# Sequence changes in a minibinder against NatC

The target was the N-terminal methionine N(alpha)-acetyltransferase NatC.

Target sequence: MATALPPIDYVGYESEHQLAGMMSLIENDLSEPYSIYTYRYFLHQWPKLSFLAMDKEKCIGVIVCRLDRHGTKSNRGYIAMLAVSKEYRKRKIGSTLVQMAIEAMKTAGADEIVLETEYTNQSAIALYQQMGFIKDKRLFRYYLNGVDAFRLKLFCRTESSVPQ

Starting binder sequence: MTREELEELLLEVAEELEEKGEKGDNMREQTEAFREFIEFAKEQGFTPDQILEVFKRAGILTPNQAQIVFRLVEKLAQ

Backbone model:
Amino acid sequence: MATALPPIDYVGYESEHQLAGMMSLIENDLSEPYSIYTYRYFLHQWPKLSFLAMDKEKCIGVIVCRLDRHGTKSNRGYIAMLAVSKEYRKRKIGSTLVQMAIEAMKTAGADEIVLETEYTNQSAIALYQQMGFIKDKRLFRYYLNGVDAFRLKLFCRTESSVPQ
Amino acid sequence: MTREELEELLLEVAEELEEKGEKGDNMREQTEAFREFIEFAKEQGFTPDQILEVFKRAGILTPNQAQIVFRLVEKLAQ
């Protein structure tokens, strides 16, 4: 007899009532927790660029992004945080959250989207590459523990192919 | 010095850090650059809250950079 998997609801960030669940999930992936002010830096300025995956009232996935709009040549989206509950891995939650964030940043005017990940994190790199990200550069001793990062980049806009 | 001028300086700092990204100790260099910027802003008469507002308006921080900046500015307020 097949056991039905719990349904997953994907919702946008709305207010700080969601913050405790987001912080709890992200902290599990960090050696040192971010302060609440670090979360507020992103969530207060770009609330429409963050999404949650919910199993009823439980936050089981989170993505937090920003869009830099003060340049004159291009707008750069940035995936600042992504976390998925270990109990819910392999259900495409990470890829779903990333796809939602990409669409939101594109709609908000992003020309490109970037992120950093540990250079040895093959599963994360494969996930992003399947979505069209390319390796942009390797960042030496990017993390506090001395680990290098890859910066991955997705080009969101194609220059017009129409002459004139 | 105006707040807008301070913001322009921060954008120059961020651009320089990005240009160095493949060569140096990124976390140490970022910490030192932000410390120098914050100390300069204090010397110009900006309060901790005004300095934080400049970082918010510039919109250039990663989570790790934001954590560093908030810690450095918190120390300034003590």
């Amino acid at each position: 007899m097949a056991t039905a998997l719990p349904p997953i609801d994907y919702v946008g960030y709305e207010s700080e009532h969601q913050l405790a669940g987001m912080m709890s999930l992200i902290e599990n992936d960090l050696s040192e927790p971010y302060s609440i002010y670090t979360y507020r830096y992103f969530l207060h300025q770009w609330p429409k660029l963050s999404f949650l995956a919910m199993d009823k009232e439980k936050c089981i996935g989170v993505i937090v992004c920003r869009l830099d709009r003060h340049g004159t040549k291009s707008n750069r989206g940035y995936i600042a945080m992504l976390a998925v509950s270990k109990e819910y891995r392999k259900r495409k939650i990470g890829s779903t959250l990333v796809q939602m964030a990409i669409e939101a940043m594109k709609t908000a005017g992003a020309d490109e989207i970037v992120l950093e990940t540990e250079y040895t994190n093959q599963s994360a790199i494969a996930l992003y590459q399947q979505m069209g990200f390319i390796k942009d550069k390797r960042l030496f001793r990017y993390y506090l523990n001395g680990v290098d990062a890859f910066r991955l980049k997705l080009f969101c806009r194609t220059e017009s192919s129409v002459p004139q | 010095m105006t707040r807008e001028e301070l913001e322009e300086l921060l954008l120059e700092v961020a651009e320089e850090l990005e240009e160095k990204g493949e060569k140096g100790d990124n976390m140490r260099e970022q910490t030192e650059a932000f410390r120098e910027f914050i100390e300069f802003a204090k010397e110009q008469g900006f309060t901790p809250d005004q300095i934080l507002e400049v970082f918010k308006r510039a919109g250039i921080l990663t989570p790790n950079q934001a954590q560093i900046v908030f810690r450095l500015v918190e120390k300034l307020a003590q």

All structures and binding outcomes described here were computed rather than measured.

## E18D+E22G

Binder Glu18, in helix 1, formed salt bridges with target Arg76 and Arg151, while loop residue Glu22 lay against target Lys137. For E18D+E22G, predicted binding was steady. The shorter Asp18 kept both bridges, suggesting that charge mattered more than reach, and Gly22 only grazed the target. The starting design remained the reference.

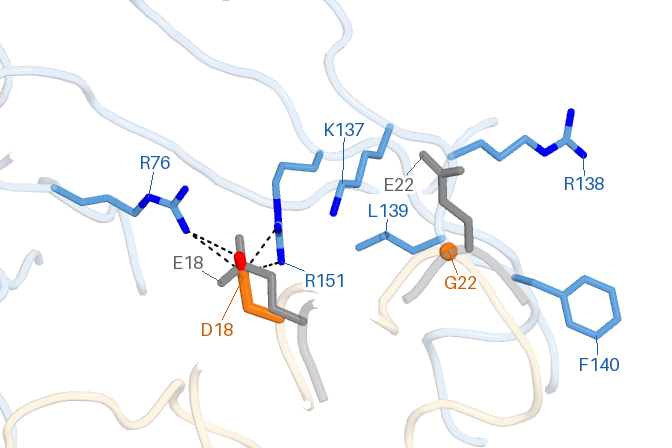
E18D+E22G near target Arg76, Lys137 and Arg151, with old side chains gray, new ones orange and target residues blue. In every panel, a dashed line is a polar contact in that particular model; a bond that most other predictions lack is treated as absent in the text.

## E22Q+L61I+P63D+Q67I

Besides Glu22, this variant changed loop residue Leu61, against target Tyr41, and two helix 4 residues: Pro63, among target Tyr34, Phe42, Tyr78, Ala80 and Met81, and Gln67, hydrogen-bonded to target Pro33, Ser35 and Thr38. The takeaway was that predicted binding deteriorated sharply. No reliable pose emerged; burying Asp63 in a hydrophobic pocket was one plausible cause.

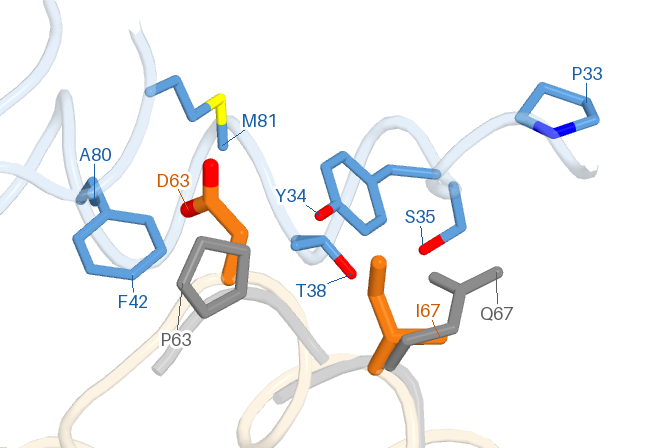
P63D+Q67I overlaid on the reference pose, near target Tyr34, Thr38 and Phe42.

## E22G+Q67E

Glu22, against target Lys137, became glycine, and Gln67, bonded to target Thr38 and the nearby backbone, became glutamate. Against the reference, the prediction was better. Glu67 bonded to target Thr38 and to both backbone and side chain of Ser35, donors that probably suited a carboxylate. E22G had appeared in a neutral pair, which pointed to Q67E without isolating it. This variant became the reference.

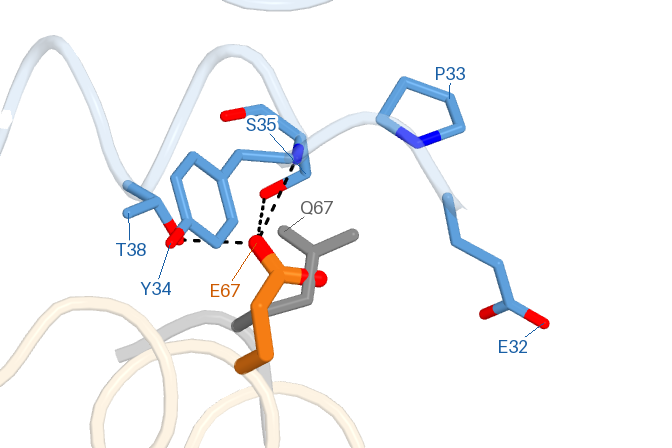
Q67E beside target Tyr34, Ser35 and Thr38.

## Q30M+E67S

Gln30, in helix 2, brushed target Tyr142, while Glu67 engaged target Tyr34, Ser35 and Thr38. Q30M+E67S was expected to bind less avidly than the reference. Met30 settled against Tyr142, but Ser67 lost the glutamate's hydrogen bonds, apparently being too short.

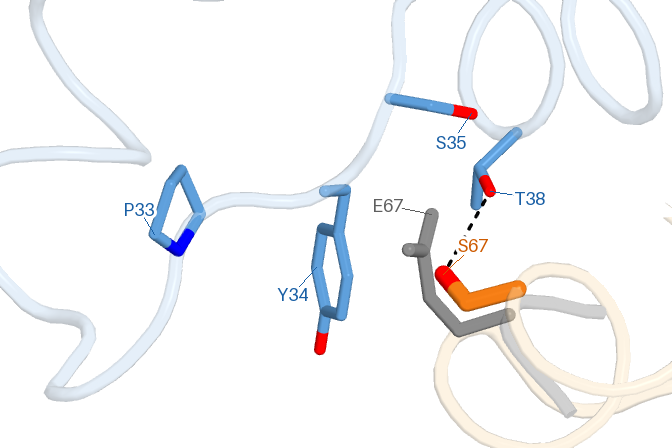
E67S beside target Ser35 and Thr38.

## K23I+F55L+T62I+E67I

Loop residue Lys23 had no lasting partner, helix 3 residue Phe55 grazed target Tyr41, loop residue Thr62 rested on target Tyr78, and Glu67 bonded to target Ser35 and Thr38. With these changes, predicted binding went down steeply. The binder could not be placed reliably, although isoleucine's inability to replace the Glu67 hydrogen bonds offered one explanation.

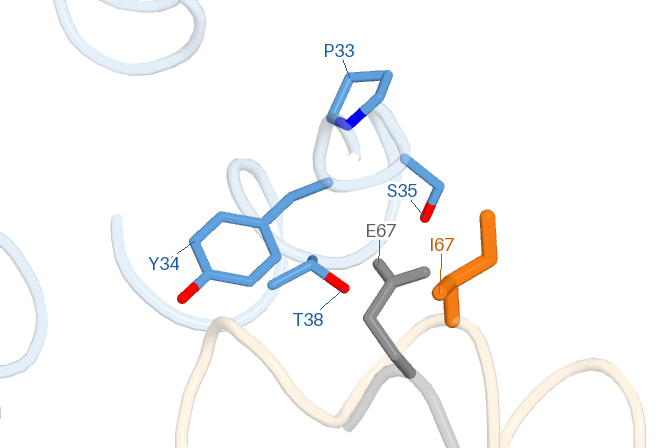
E67I overlaid on the reference pose, near target Ser35 and Thr38.

## D25M+G59L+I60M+N64H

In the binder's loops, Asp25 paired with target Arg141, and the Gly59 and Ile60 backbones bonded to target Arg66; Asn64, in helix 4, made only glancing contacts. For this variant, predicted binding was much lower. Met60 and His64 found new packing, but that salt bridge and those backbone bonds disappeared. Added bulk may have displaced the loop from Arg66.

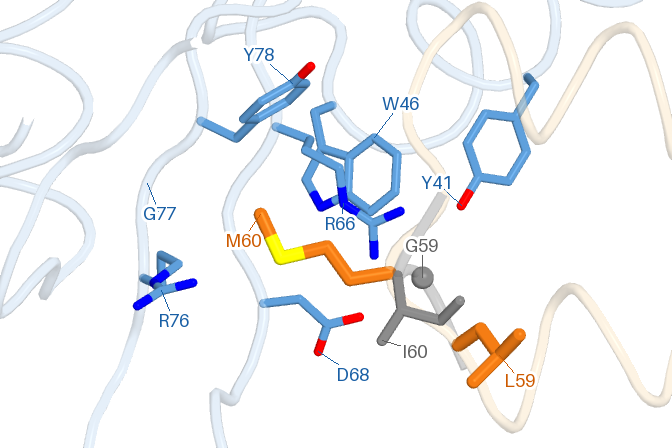
G59L+I60M near target Tyr41, Arg66 and Tyr78.

## G21L+F70K

Loop residue Gly21 skimmed target Lys137 to Leu139, and Phe70, in helix 4, covered target Tyr37, Thr38 and Tyr41. Here, modelled binding held steady. Leu21 met target Leu139, while Lys70 retained only Tyr37, so gains and losses may have cancelled. Neither change was kept.

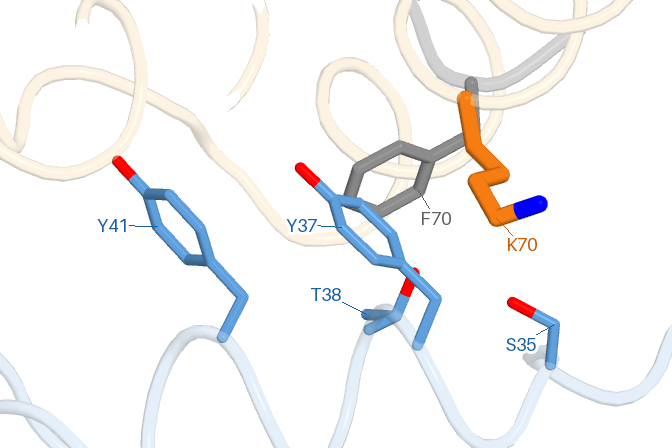
F70K beside target Tyr37, Thr38 and Tyr41.

## K23R+D25K+R57K+A66Q

Lys23 and helix 3 residue Arg57 made little contact, whereas Asp25 paired with target Arg141 and Ala66, in helix 4, touched target Thr38. Relative to the reference, the prediction was far worse. Gln66 reached target Tyr41, but the salt bridge vanished, as did the bonds from binder Asn26 to target Phe140. Repulsion between Lys25 and Arg141 may have shifted this segment.

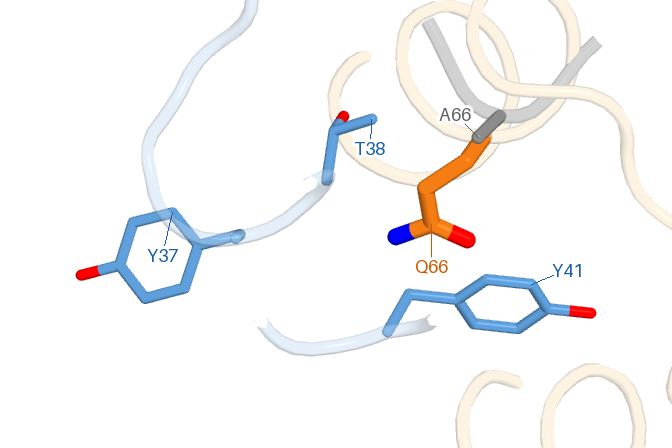
A66Q beside target Thr38 and Tyr41.

## G59V+T62D+N64M+A66S

Gly59 bonded to target Arg66, Thr62 and Ala66 rested on target Tyr78 and Thr38 respectively, and Asn64 was scarcely engaged. This variant was predicted to bind far less avidly than the reference. Without a dependable pose, the cause remained unclear; valine may have distorted a loop that needed glycine.

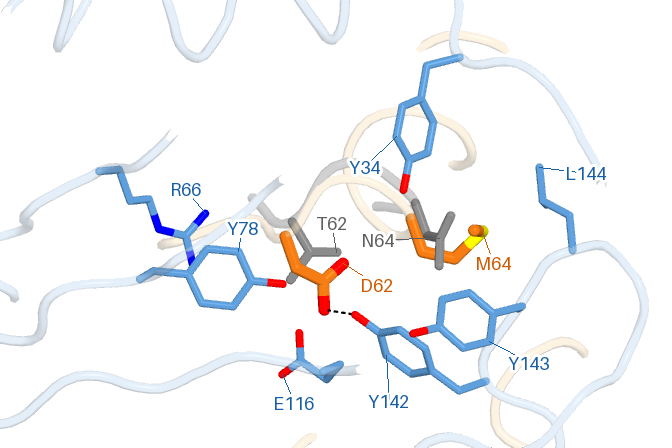
T62D+N64M overlaid on the reference pose, near target Tyr78, Glu116 and Tyr142.

## T62W+F70E

Thr62 adjoined target Tyr78, and Phe70 lay across target Tyr37, Thr38 and Tyr41. With T62W+F70E, computed binding fell markedly. No credible complex was obtained. Tryptophan may have been too large, or glutamate poorly suited to an aromatic surface that had accommodated lysine's longer hydrocarbon chain.

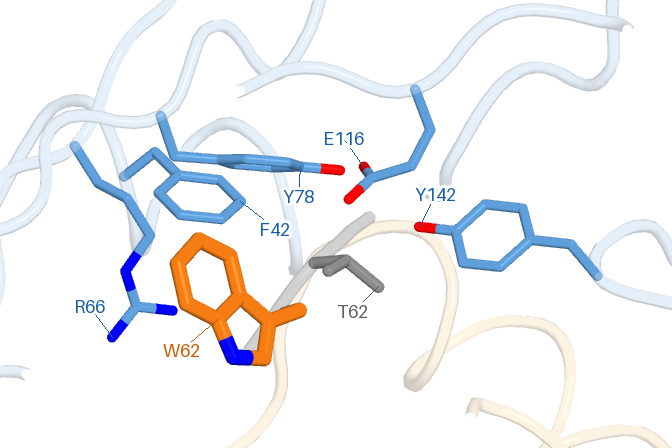
T62W overlaid on the reference pose, near target Arg66, Tyr78 and Tyr142.

## K56E+E67V

Lys56, in helix 3, contacted target Tyr41 and Gln45, while Glu67 bonded to target Ser35 and Thr38. For K56E+E67V, predicted binding was far lower. Glu56 touched only Gln45, and Val67 only target Tyr34. The lost interactions probably outweighed a new salt bridge between binder Arg71 and target Glu32.

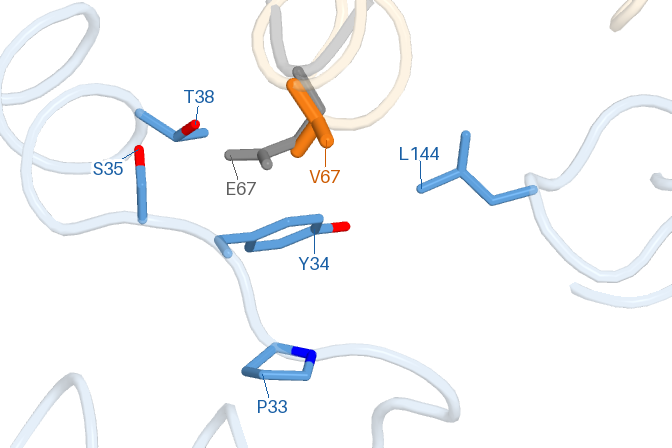
E67V beside target Tyr34, Ser35 and Thr38.

## G21A+N64S+E67Q+R71Q

Gly21, Asn64 and helix 4 residue Arg71 touched the target only lightly, unlike Glu67 at target Ser35. The upshot was that predicted binding deteriorated. Gln67 resumed its original bonds, missing the Ser35 side chain, and the other new residues made little contact. This supported, without proving, a preference for glutamate.

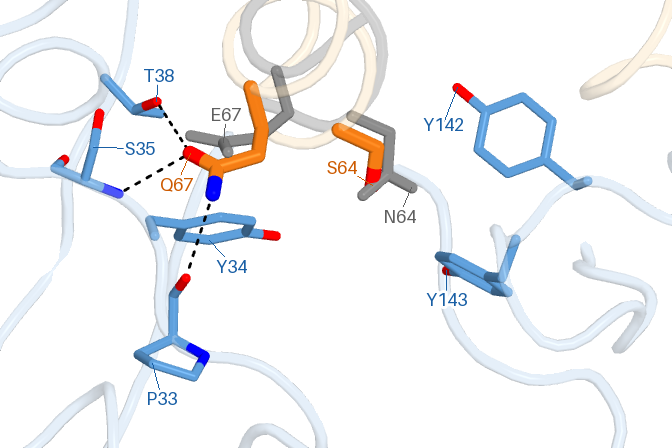
N64S+E67Q near target Tyr34, Ser35 and Tyr143.

## E18D+L61V+E67K+R71E

Glu18 paired with target Arg76 and Arg151, Leu61 lay on target Tyr41, Glu67 bonded to target Ser35, and Arg71 grazed target Glu32. Compared with the reference, the prediction was much worse. The pose was too uncertain to interpret, but Lys67 could not have accepted hydrogen bonds as glutamate had, and Glu71 may have repelled Glu32.

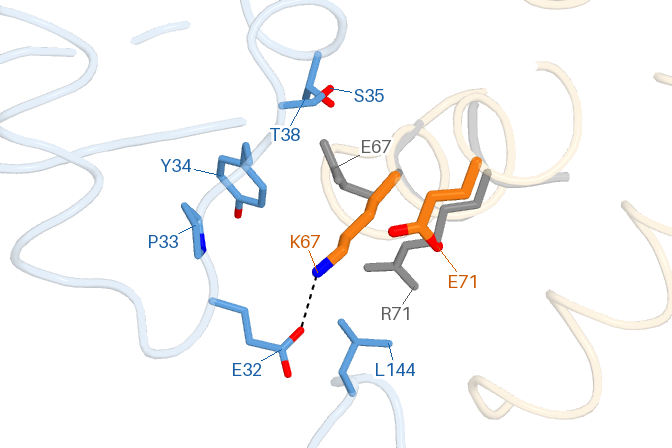
E67K+R71E overlaid on the reference pose, near target Glu32, Ser35 and Thr38.

## G21A+N26Q+M27L+P63A

Gly21 skimmed target Lys137; Asn26 and Met27, in helix 2, bonded to the backbone of target Phe140 and Arg141; and Pro63 occupied the hydrophobic pocket. This variant was expected to bind more avidly than the reference, and replaced it. Ala21 packed against Lys137, Gln26 and Leu27 preserved the backbone pairing, and the Ala63 backbone bonded to target Tyr78, plausibly through the amide hydrogen that proline lacks. Binder Thr62 and Asn64 also gained bonds to target Tyr142. No single change could be credited.

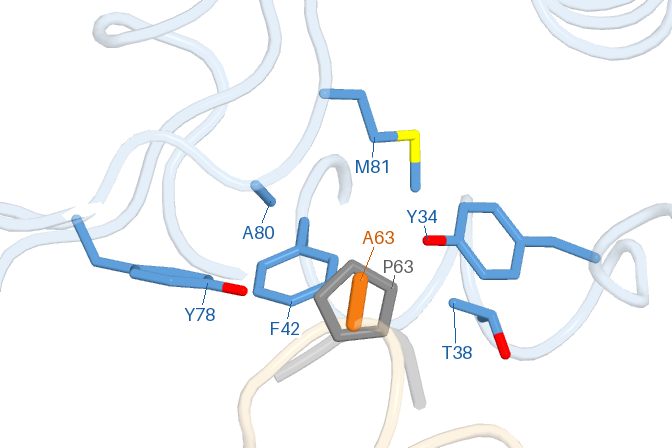
P63A among target Tyr34, Phe42 and Tyr78.

## A63V+N64V

Ala63 touched target Tyr34, Phe42 and Tyr78, while Asn64 bonded to the backbone of target Tyr142 and Leu144. With A63V+N64V, predicted binding went up. Val63 kept the Tyr78 bond and reached target Ala80; Val64 gave up its hydrogen bonds but stayed against target Tyr142 and Tyr143. Better hydrophobic filling at either position could explain the gain. Both changes entered the reference.

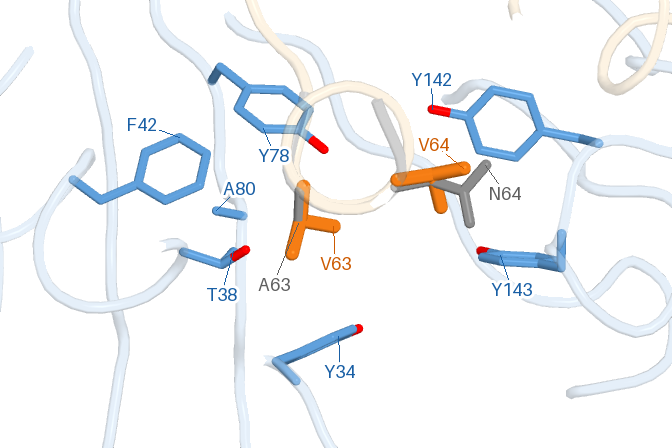
A63V+N64V near target Tyr78, Ala80, Tyr142 and Tyr143.

## F55I+L61G

Phe55 brushed target Tyr41, while Leu61 lay against that ring and bonded through its backbone to Tyr41 and target Arg66. For F55I+L61G, predicted binding was much lower. Ile55 remained marginal and Gly61 kept only the Arg66 bond. Removing leucine probably left a gap and loosened the loop.

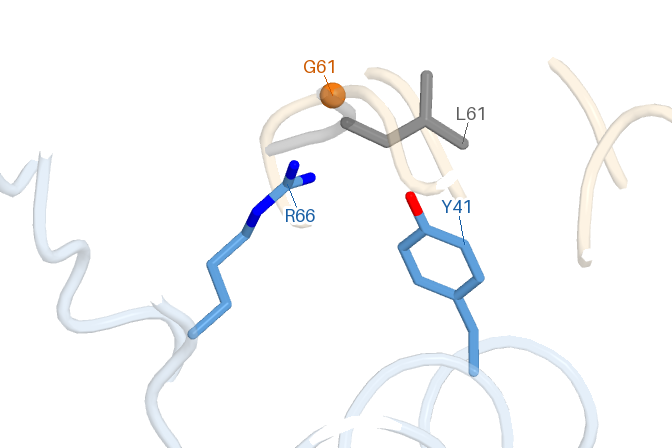
L61G beside target Tyr41 and Arg66.

## The resulting design

The best design carried G21A+E22G+N26Q+M27L+P63V+N64V+Q67E. It was predicted to bind far better than the start, with a confidently modelled interface.

Final binder sequence: MTREELEELLLEVAEELEEKAGKGDQLREQTEAFREFIEFAKEQGFTPDQILEVFKRAGILTVVQAEIVFRLVEKLAQ

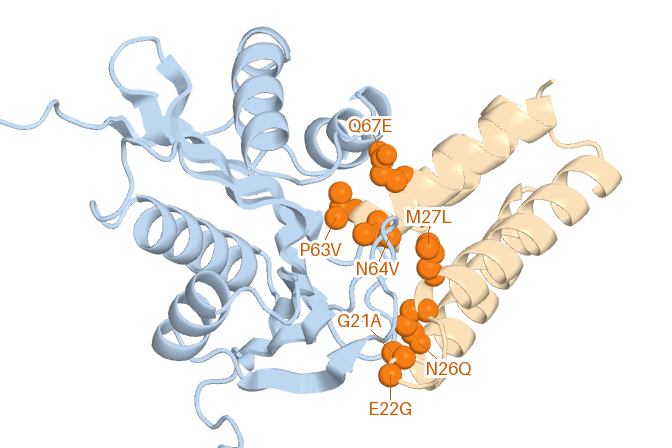
The final complex, with the target pale blue, the binder pale orange and side chains differing from the start as orange spheres.

Because changes were always combined, individual preferences remained inferences. The predictions favored glutamate at binder position 67, accepting hydrogen bonds around target Ser35 and Thr38, and compact hydrophobic residues at 63 and 64, with the backbone at 63 free to bond to target Tyr78. They also favored an intact binder loop from Gly59 to Thr62 against target Tyr41, Arg66 and Tyr78, acidic residues at 18 and 25 facing the target's arginines, and backbone pairing of 26 and 27 with target Phe140 and Arg141.

Binder positions 21 and 22 appeared tolerant, and 70 accepted lysine alongside G21L. The predictions disfavored variants that replaced Glu67 or Asp25, placed aspartate at 63, enlarged Gly59 or Thr62, or removed the Leu61 side chain.